How does a binder grip a surface where greasy side chains sit among charged ones? Covering hydrocarbon is generally favorable, but burying a charge without a partner is costly. Our target, an SCP2 domain-containing protein from Chloroflexota, poses this problem across helices and loops that mix leucine, valine and proline with lysine and glutamate.

The target sequence: MAVFKDSQQFYDTVGELMQRAKTDPAIGPKIAKSGVIIQFKYTDPEAMTTVNAKAKPTQPGAFVDVVNGPTDLKPDIQMTMQADVAHQFWQGKLNLVEALAKKKIILKGNQLKVLGLLPAVEPLYKKYPELLKEKGMENLISN

The starting binder, a 113-residue nanobody: DVQLQASGGGSVQAGGSLRLSCVASQNIVNVGLFGWYRQVPGSQRERVALIFLDDTEYAGSVEGRFTISRDNAKNSIYLQMNNLKPEDSAVYYCRAKYIRSYWGQGTQVTVSS

The two are predicted to dock like this:
């Protein structure tokens, strides 16, 4: 069964997590150092989030710009996965090396660059369940 | 529970070549993140080369001279080292990361001027 009922729920949860990360001083500067545009393309439901660390950020207080939804930006790296896979990942329940090897996540671009960013995003594993609780979506948290 | 056996070190003259081998005890070479690292006494280990699926990455000091590769049938990762320099002298270690991180025993490379 799909975790998310529609794309809006996905944007309100996983998408919102990304928006919060862009201004987080513990996370944002490390992602900004990557210097690339990373696009996440999701299915079931369809969604898209694009993180732009290549250009100077345009949003107030942001270390990188984050776009939920369609964009004209051309990514350096594109990752494709089911939305449920992203849900597992942000709960800290998905090994990224294994997910890439088993094609749960399809990556076009520099896979080693993405793997190198894992330590930078680890604080989000705690923040994602907290976000779900804030939004009254505790029923989505996996035991 | 994955064991890595590194071999192929030795002594060569500057400009020479060596090929290091790293054999994994389990069939994870096609799915794991593998790398070669090196260390001189008194220094931290330095990353030399990485391989994951069809992607490779090299330290700037070895790019164009070293080539990392794999052979899934032999559960092995290789480092072909060409045009060796005295500053390449070090103990070389292979590393695997899949679920956990594993290190092989070191193999000494010595390059004479």
């Amino acid at each position: 069964m799909a975790v998310f009922k529609d794309s809006q729920q996905f944007y309100d949860t996983v998408g919102e997590l990304m928006q919060r990360a862009k201004t987080d001083p513990a996370i944002g500067p490390k992602i900004a150092k990557s210097g690339v545009i990373i696009q996440f393309k999701y299915t079931d439901p369809e969604a898209m989030t694009t993180v732009n660390a290549k250009a100077k950020p345009t949003q107030p207080g942001a270390f990188v710009d984050v776009v939920n939804g369609p964009t004209d930006l051309k990514p350096d790296i594109q990752m494709t996965m089911q939305a449920d896979v992203a849900h597992q990942f942000w709960q800290g329940k998905l090994n990224l090396v294994e997910a890439l090897a088993k094609k749960k996540i399809i990556l076009k671009g520099n896979q080693l660059k993405v793997l190198g960013l894992l330590p930078a995003v680890e604080p989000l594993y705690k923040k994602y369940p907290e976000l779900l609780k804030e939004k009254g979506m505790e029923n989505l948290i996996s035991n | 529970d994955v064991q890595l056996q590194a071999s192929g070190g030795g002594s060569v003259q500057a400009g020479g070549s060596l090929r290091l081998s790293c054999v994994a005890s389990q069939n994870i070479v096609n799915v794991g993140l593998f790398g070669w690292y090196r260390q001189v006494p008194g220094s931290q280990r330095e990353r030399v080369a990485l391989i994951f699926l069809d992607d490779t990455e090299y330290a700037g000091s070895v790019e164009g001279r070293f080539t990392i590769s794999r052979d899934n049938a032999k559960n092995s990762i290789y480092l072909q080292m060409n045009n060796l320099k005295p500053e390449d002298s070090a103990v070389y270690y292979c590393r695997a990361k899949y679920i956990r991180s594993y290190w092989g025993q070191g193999t000494q490379v010595t390059v004479s001027s």

Numbering runs sequentially along each chain and follows no antibody scheme. All structures and binding changes here are a model's computed view of each variant's interface, not measurements. Each trial mutates the best design so far, called the reference.

What happens when the starting binder takes Phe52His in CDR2, with Lys97Ile and Tyr98Arg in CDR3?

Prediction: A large gain in modelled binding, and this becomes the reference. The pose shifts. His52 keeps the phenylalanine's contacts with target Val97 and Leu115 but gives up Leu100, Gln111 and Leu112. Where the lysine only grazed target Val97, Ile97 rests against Pro119, a nonpolar match. Arg98 loses the tyrosine's backbone hydrogen bond to target Asn95 and hardly engages.

Elsewhere, binder Leu33 reaches target Leu115 and framework Arg47 hydrogen-bonds to the backbone of target Gly116, while binder Val31 leaves Ala101 and Asp55 loses its bond to Gln111. The new seating may explain the gain, but no single mutation can be credited.

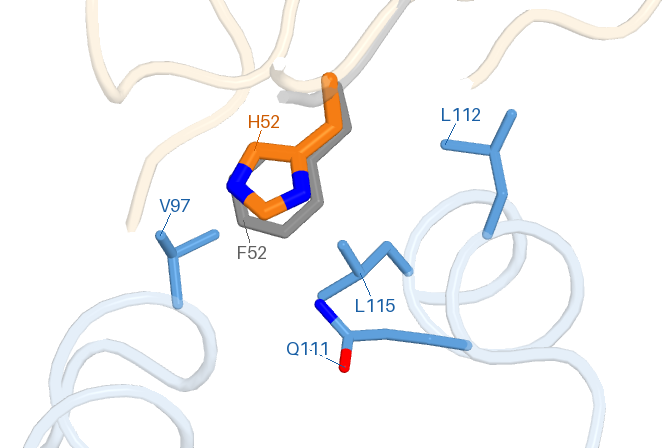
Phe52His near target Val97, Gln111, Leu112 and Leu115, with the old binder laid onto the new pose, the old side chain gray, the new one orange and the target blue. In every panel, a dashed line is a polar contact in that particular model; the discussion ignores those that don't recur across predictions.

Does the position of a branch matter, as in Leu50Ile in CDR2?

Prediction: The variant is far less likely to bind, by the model. Binder Leu50 lies against target Leu112, whereas with isoleucine the model cannot place the binder reliably. Both side chains are hydrophobic and equal in size, so shape is the likely issue.

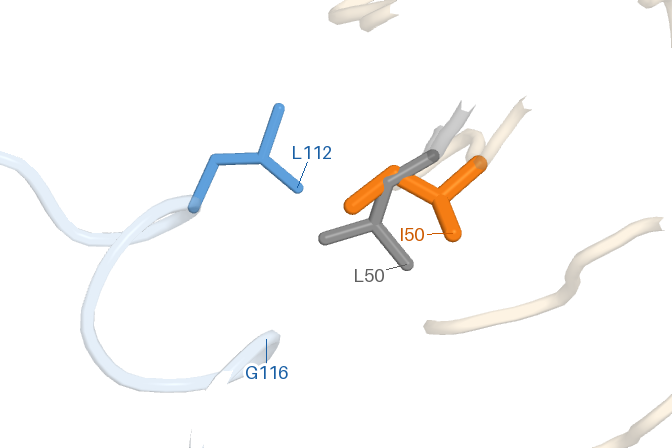
Leu50Ile beside target Leu112 and Gly116.

What comes of Leu33Glu in CDR1, together with Arg100Lys and Ser101Arg in CDR3?

Prediction: A large predicted loss, with no dependable pose. Binder residues 100 and 101 only brush target Glu122 in the reference, while Leu33 meets target Leu115. A carboxylate against that leucine is plausibly costly, though the three mutations are not separated.

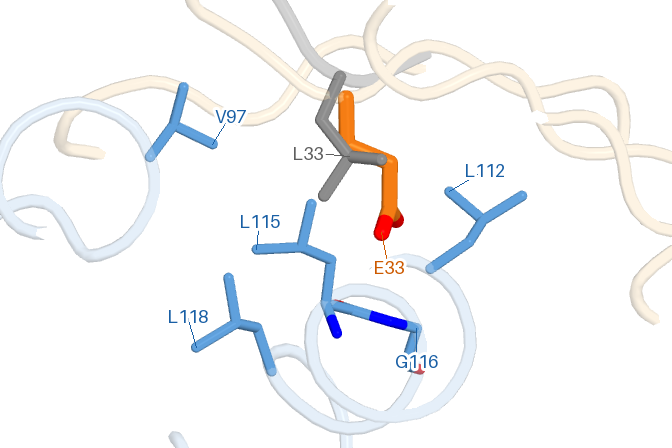
Leu33Glu, laid onto the earlier pose, near target Val97, Leu112, Leu115 and Leu118.

How does the interface respond to Glu57Tyr in CDR2?

Prediction: The mutation is computed to be strongly unfavorable. Binder Glu57 touches target Leu112 and forms a salt bridge with Lys113. Tyrosine is neutral and bulkier, which may be why the binder's placement becomes uncertain.

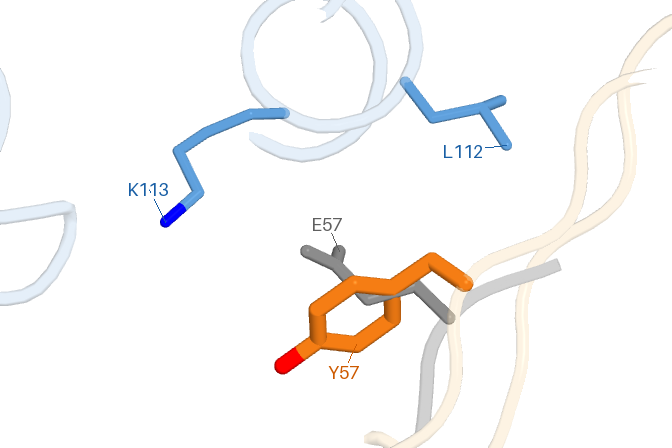
Glu57Tyr beside target Leu112 and Lys113.

What if Leu50Pro, Arg98Ser and Ser101Thr arrive together?

Prediction: Modelled binding falls steeply, and no trustworthy pose emerges. In the reference, Arg98 skims target Asn95 and Glu98, and Ser101 skims Glu122. Proline could remove Leu50's contact with target Leu112 and distort the binder's backbone, but the other mutations may contribute.

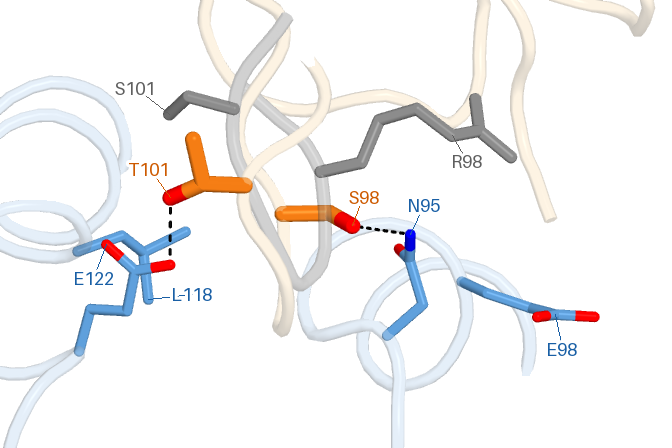
Arg98Ser and Ser101Thr with target Asn95, Glu98, Leu118 and Glu122.

Where does the reversion His52Phe lead when joined by Ile97Tyr and Ile99Val?

Prediction: To a large predicted loss. Phe52 regains target Leu100 and Gln111. Tyr97 trades target Pro119 for Leu118, Glu122 and a hydrogen bond to Tyr125, and binder Asp55 and Ser101 add hydrogen bonds too. The shorter Val99 keeps target Gly92 but loses Leu94 and Asn95. Perhaps the two isoleucines' snug contacts are worth more than all these additions.

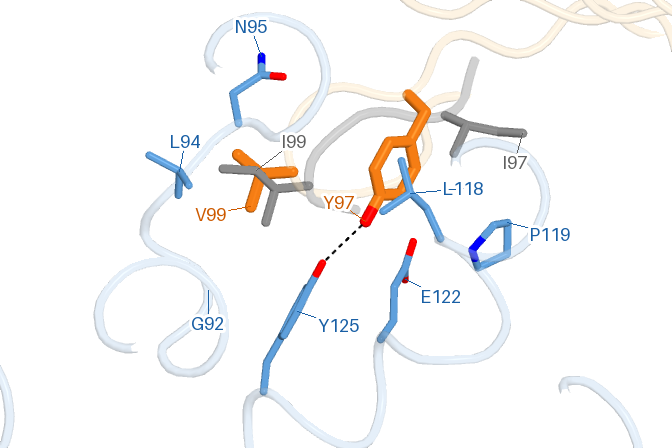
Ile99Val and Ile97Tyr among target Gly92, Leu94, Asn95, Pro119, Glu122 and Tyr125.

What does Ser101Asn do on its own?

Prediction: Binding is expected to be much reduced. Binder Ser101 makes only glancing contact with target Glu122, yet asparagine leaves the model unsure of the pose. Space may be tight here, but the contacts do not explain so large an effect.

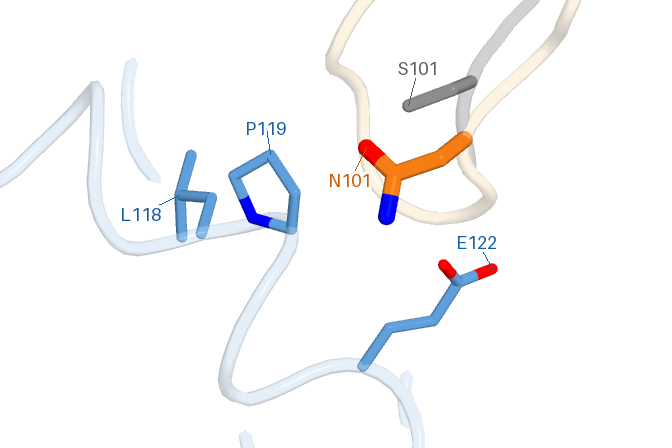
Ser101Asn near target Leu118, Pro119 and Glu122.

How does an aliphatic side chain fare in Glu57Ile?

Prediction: Predicted binding is reduced. Ile57 touches target Leu112 and Lys113 but cannot form the salt bridge, and binder Arg47 no longer presses against target Gly116. Since tyrosine also loses here, the negative charge probably matters.

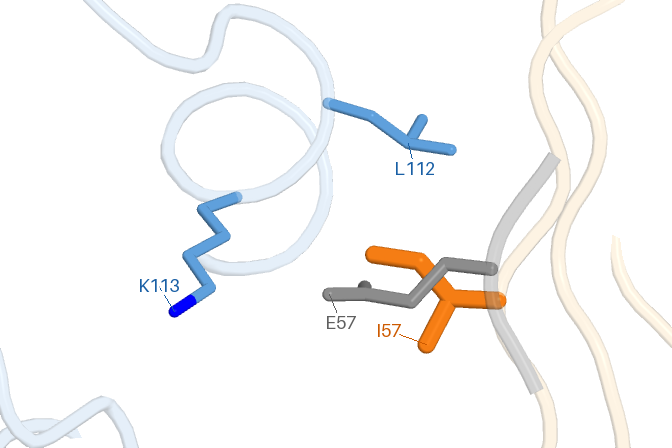
Glu57Ile beside target Leu112 and Lys113.

What follows from an aromatic ring in Leu50Phe?

Prediction: The model makes this variant much less likely to bind. Phe50 keeps target Leu112 and adds Leu115 and Gly116. Binder Leu33 also reaches target Val97, and Ser101 hydrogen-bonds to Glu122. These extra contacts leave the loss unexplained, although the isoleucine result likewise suggests a preference for leucine's shape.

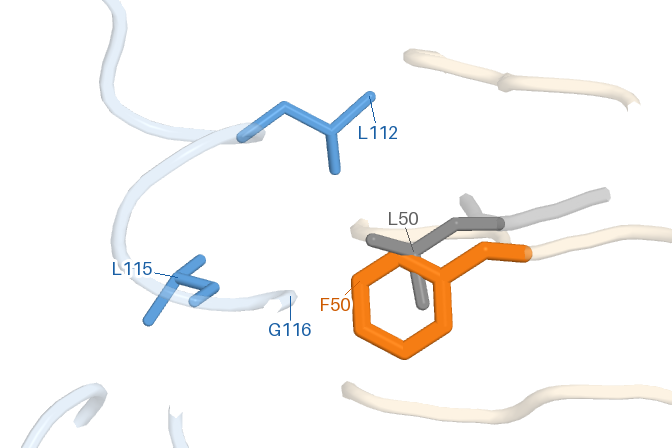
Leu50Phe with target Leu112, Leu115 and Gly116.

What is the effect of removing a CDR3 charge with Arg100Leu?

Prediction: Predicted binding is essentially unchanged, so the mutation is not kept. Leu100 grazes target Glu122, as arginine did, and also Tyr125. Glu122 gains a salt bridge from binder Arg95 and a hydrogen bond from Ser101, without net benefit. Position 100 seems peripheral.

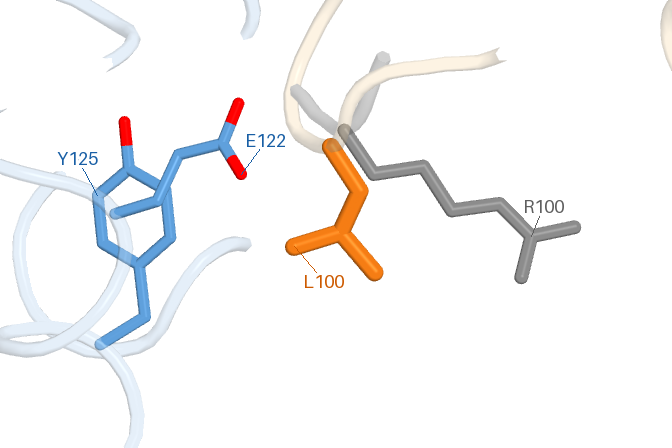
Arg100Leu near target Glu122 and Tyr125.

And what of adding a CDR2 charge with Leu53Arg?

Prediction: A predicted gain, and the variant becomes the reference. Neither side chain holds a lasting contact with the target, so the contacts offer no explanation. Arginine may suit solvent exposure better or influence the loop, but that is conjecture.

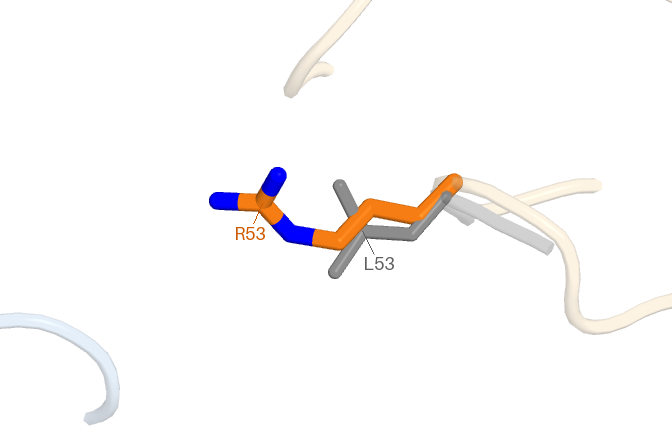
Leu53Arg, with no target residue close enough to be drawn.

How does this reference respond to Val29Phe, Val31Thr and Phe34Trp in CDR1?

Prediction: The combination is computed to be unfavorable. Val31 scarcely reached target Val97, whereas Thr31 meets Glu98 and hydrogen-bonds through its backbone to Asn95. Binder Arg100 settles against target Glu122, but Asp55 leaves Leu112. Positions 29 and 34 have no consistent target contact before or after, so their added bulk might act within the nanobody.

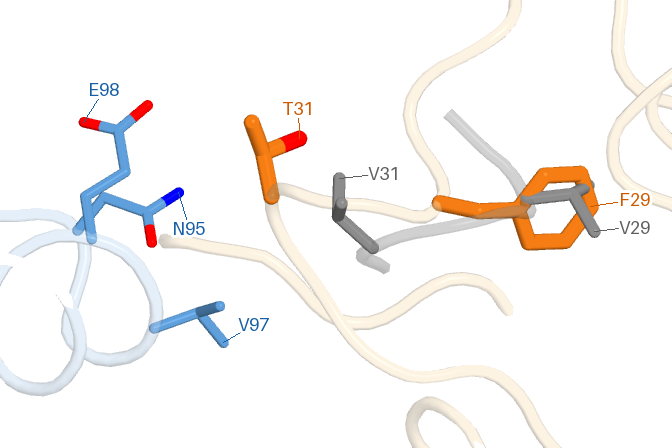
Val31Thr and Val29Phe near target Asn95, Val97 and Glu98, with the old binder laid onto the new pose.

What do Leu33Ile, Ile99Leu and Arg100Lys, each within its chemical class, add up to?

Prediction: A large loss in computed binding, with the binder's position left in doubt. In the reference, Leu33 sits against target Leu115, and Ile99 against Gly92, Leu94 and Asn95. Moving a branch could spoil either fit, though neither mutation is tested alone.

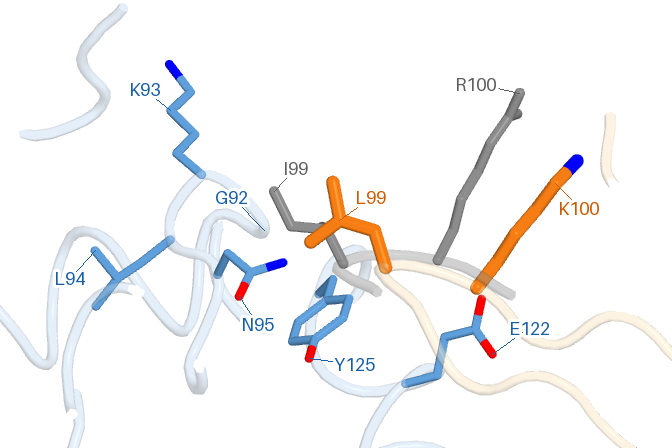
Ile99Leu and Arg100Lys with target Gly92, Leu94, Asn95, Glu122 and Tyr125.

What happens when Leu33Ala shortens a CDR1 side chain?

Prediction: Predicted binding is sharply reduced. Ala33 still touches target Leu115, but binder His52 loses target Val97. New contacts from binder Leu50 to Gly116, and from the backbones of Ile99 and Ser101 to Tyr125 and Glu122, do not compensate. Leucine probably fills hydrophobic space that a methyl group cannot.

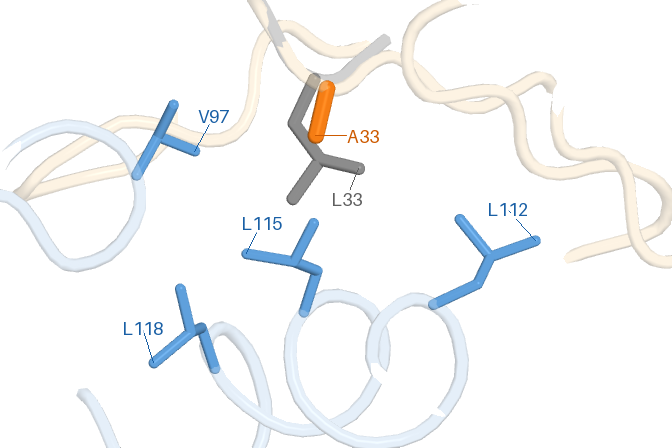
Leu33Ala among target Val97, Leu112, Leu115 and Leu118.

How do Leu50Phe, Arg95Lys and Ile99Tyr act in combination?

Prediction: They are computed to be highly unfavorable, and the model finds no convincing pose. The replaced residues contact target Leu112, Pro119 and the loop from Gly92 to Asn95, respectively. Leu50Phe is already a large predicted loss alone, so the part played by the others is unknown.

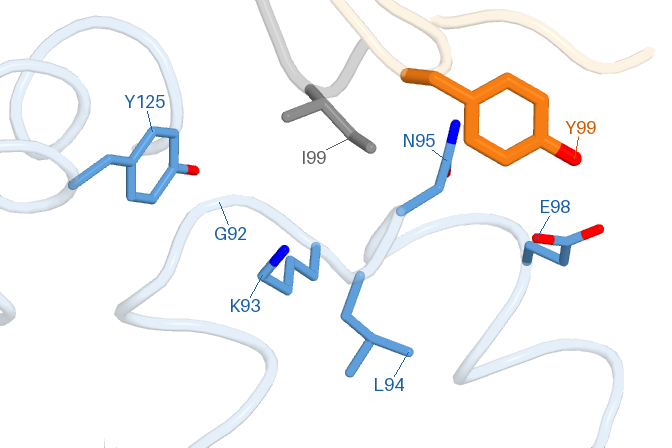
Ile99Tyr, laid onto the earlier pose, near target Gly92, Lys93, Leu94 and Asn95.

The best design overall carries Phe52His, Leu53Arg, Lys97Ile and Tyr98Arg. It has a confidently modelled interface and is predicted to be far more likely to bind than the start.

Its sequence: DVQLQASGGGSVQAGGSLRLSCVASQNIVNVGLFGWYRQVPGSQRERVALIHRDDTEYAGSVEGRFTISRDNAKNSIYLQMNNLKPEDSAVYYCRAIRIRSYWGQGTQVTVSS

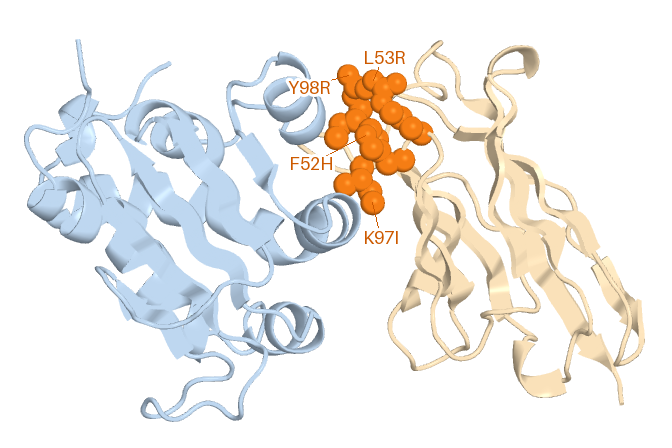
The final complex, with the target pale blue, the binder pale orange and the side chains that differ from the start as orange spheres.

So what does this target want? The predictions favor closely fitted aliphatic side chains: binder Leu33 on target Leu115, Leu50 on Leu112, Ile97 on Leu118 and Pro119, and Ile99 on the loop at Gly92, Leu94 and Asn95. Polar residues complete the interface. Binder Glu57 pairs with target Lys113, Arg47 bonds to the Gly116 backbone, His52 covers Val97 and Leu115, Asp55 touches Leu112, and Arg95 lies against Pro119. Arginine is also favored at binder position 53, for no evident reason of contact.

The predictions argue against reshaping Leu50, shrinking Leu33, neutralizing Glu57 or putting asparagine at 101. Replacing Ile97 or Ile99 also looks risky, though that evidence comes only from combined mutations. At this site, a longer roster of contacts is a poor guide to predicted binding.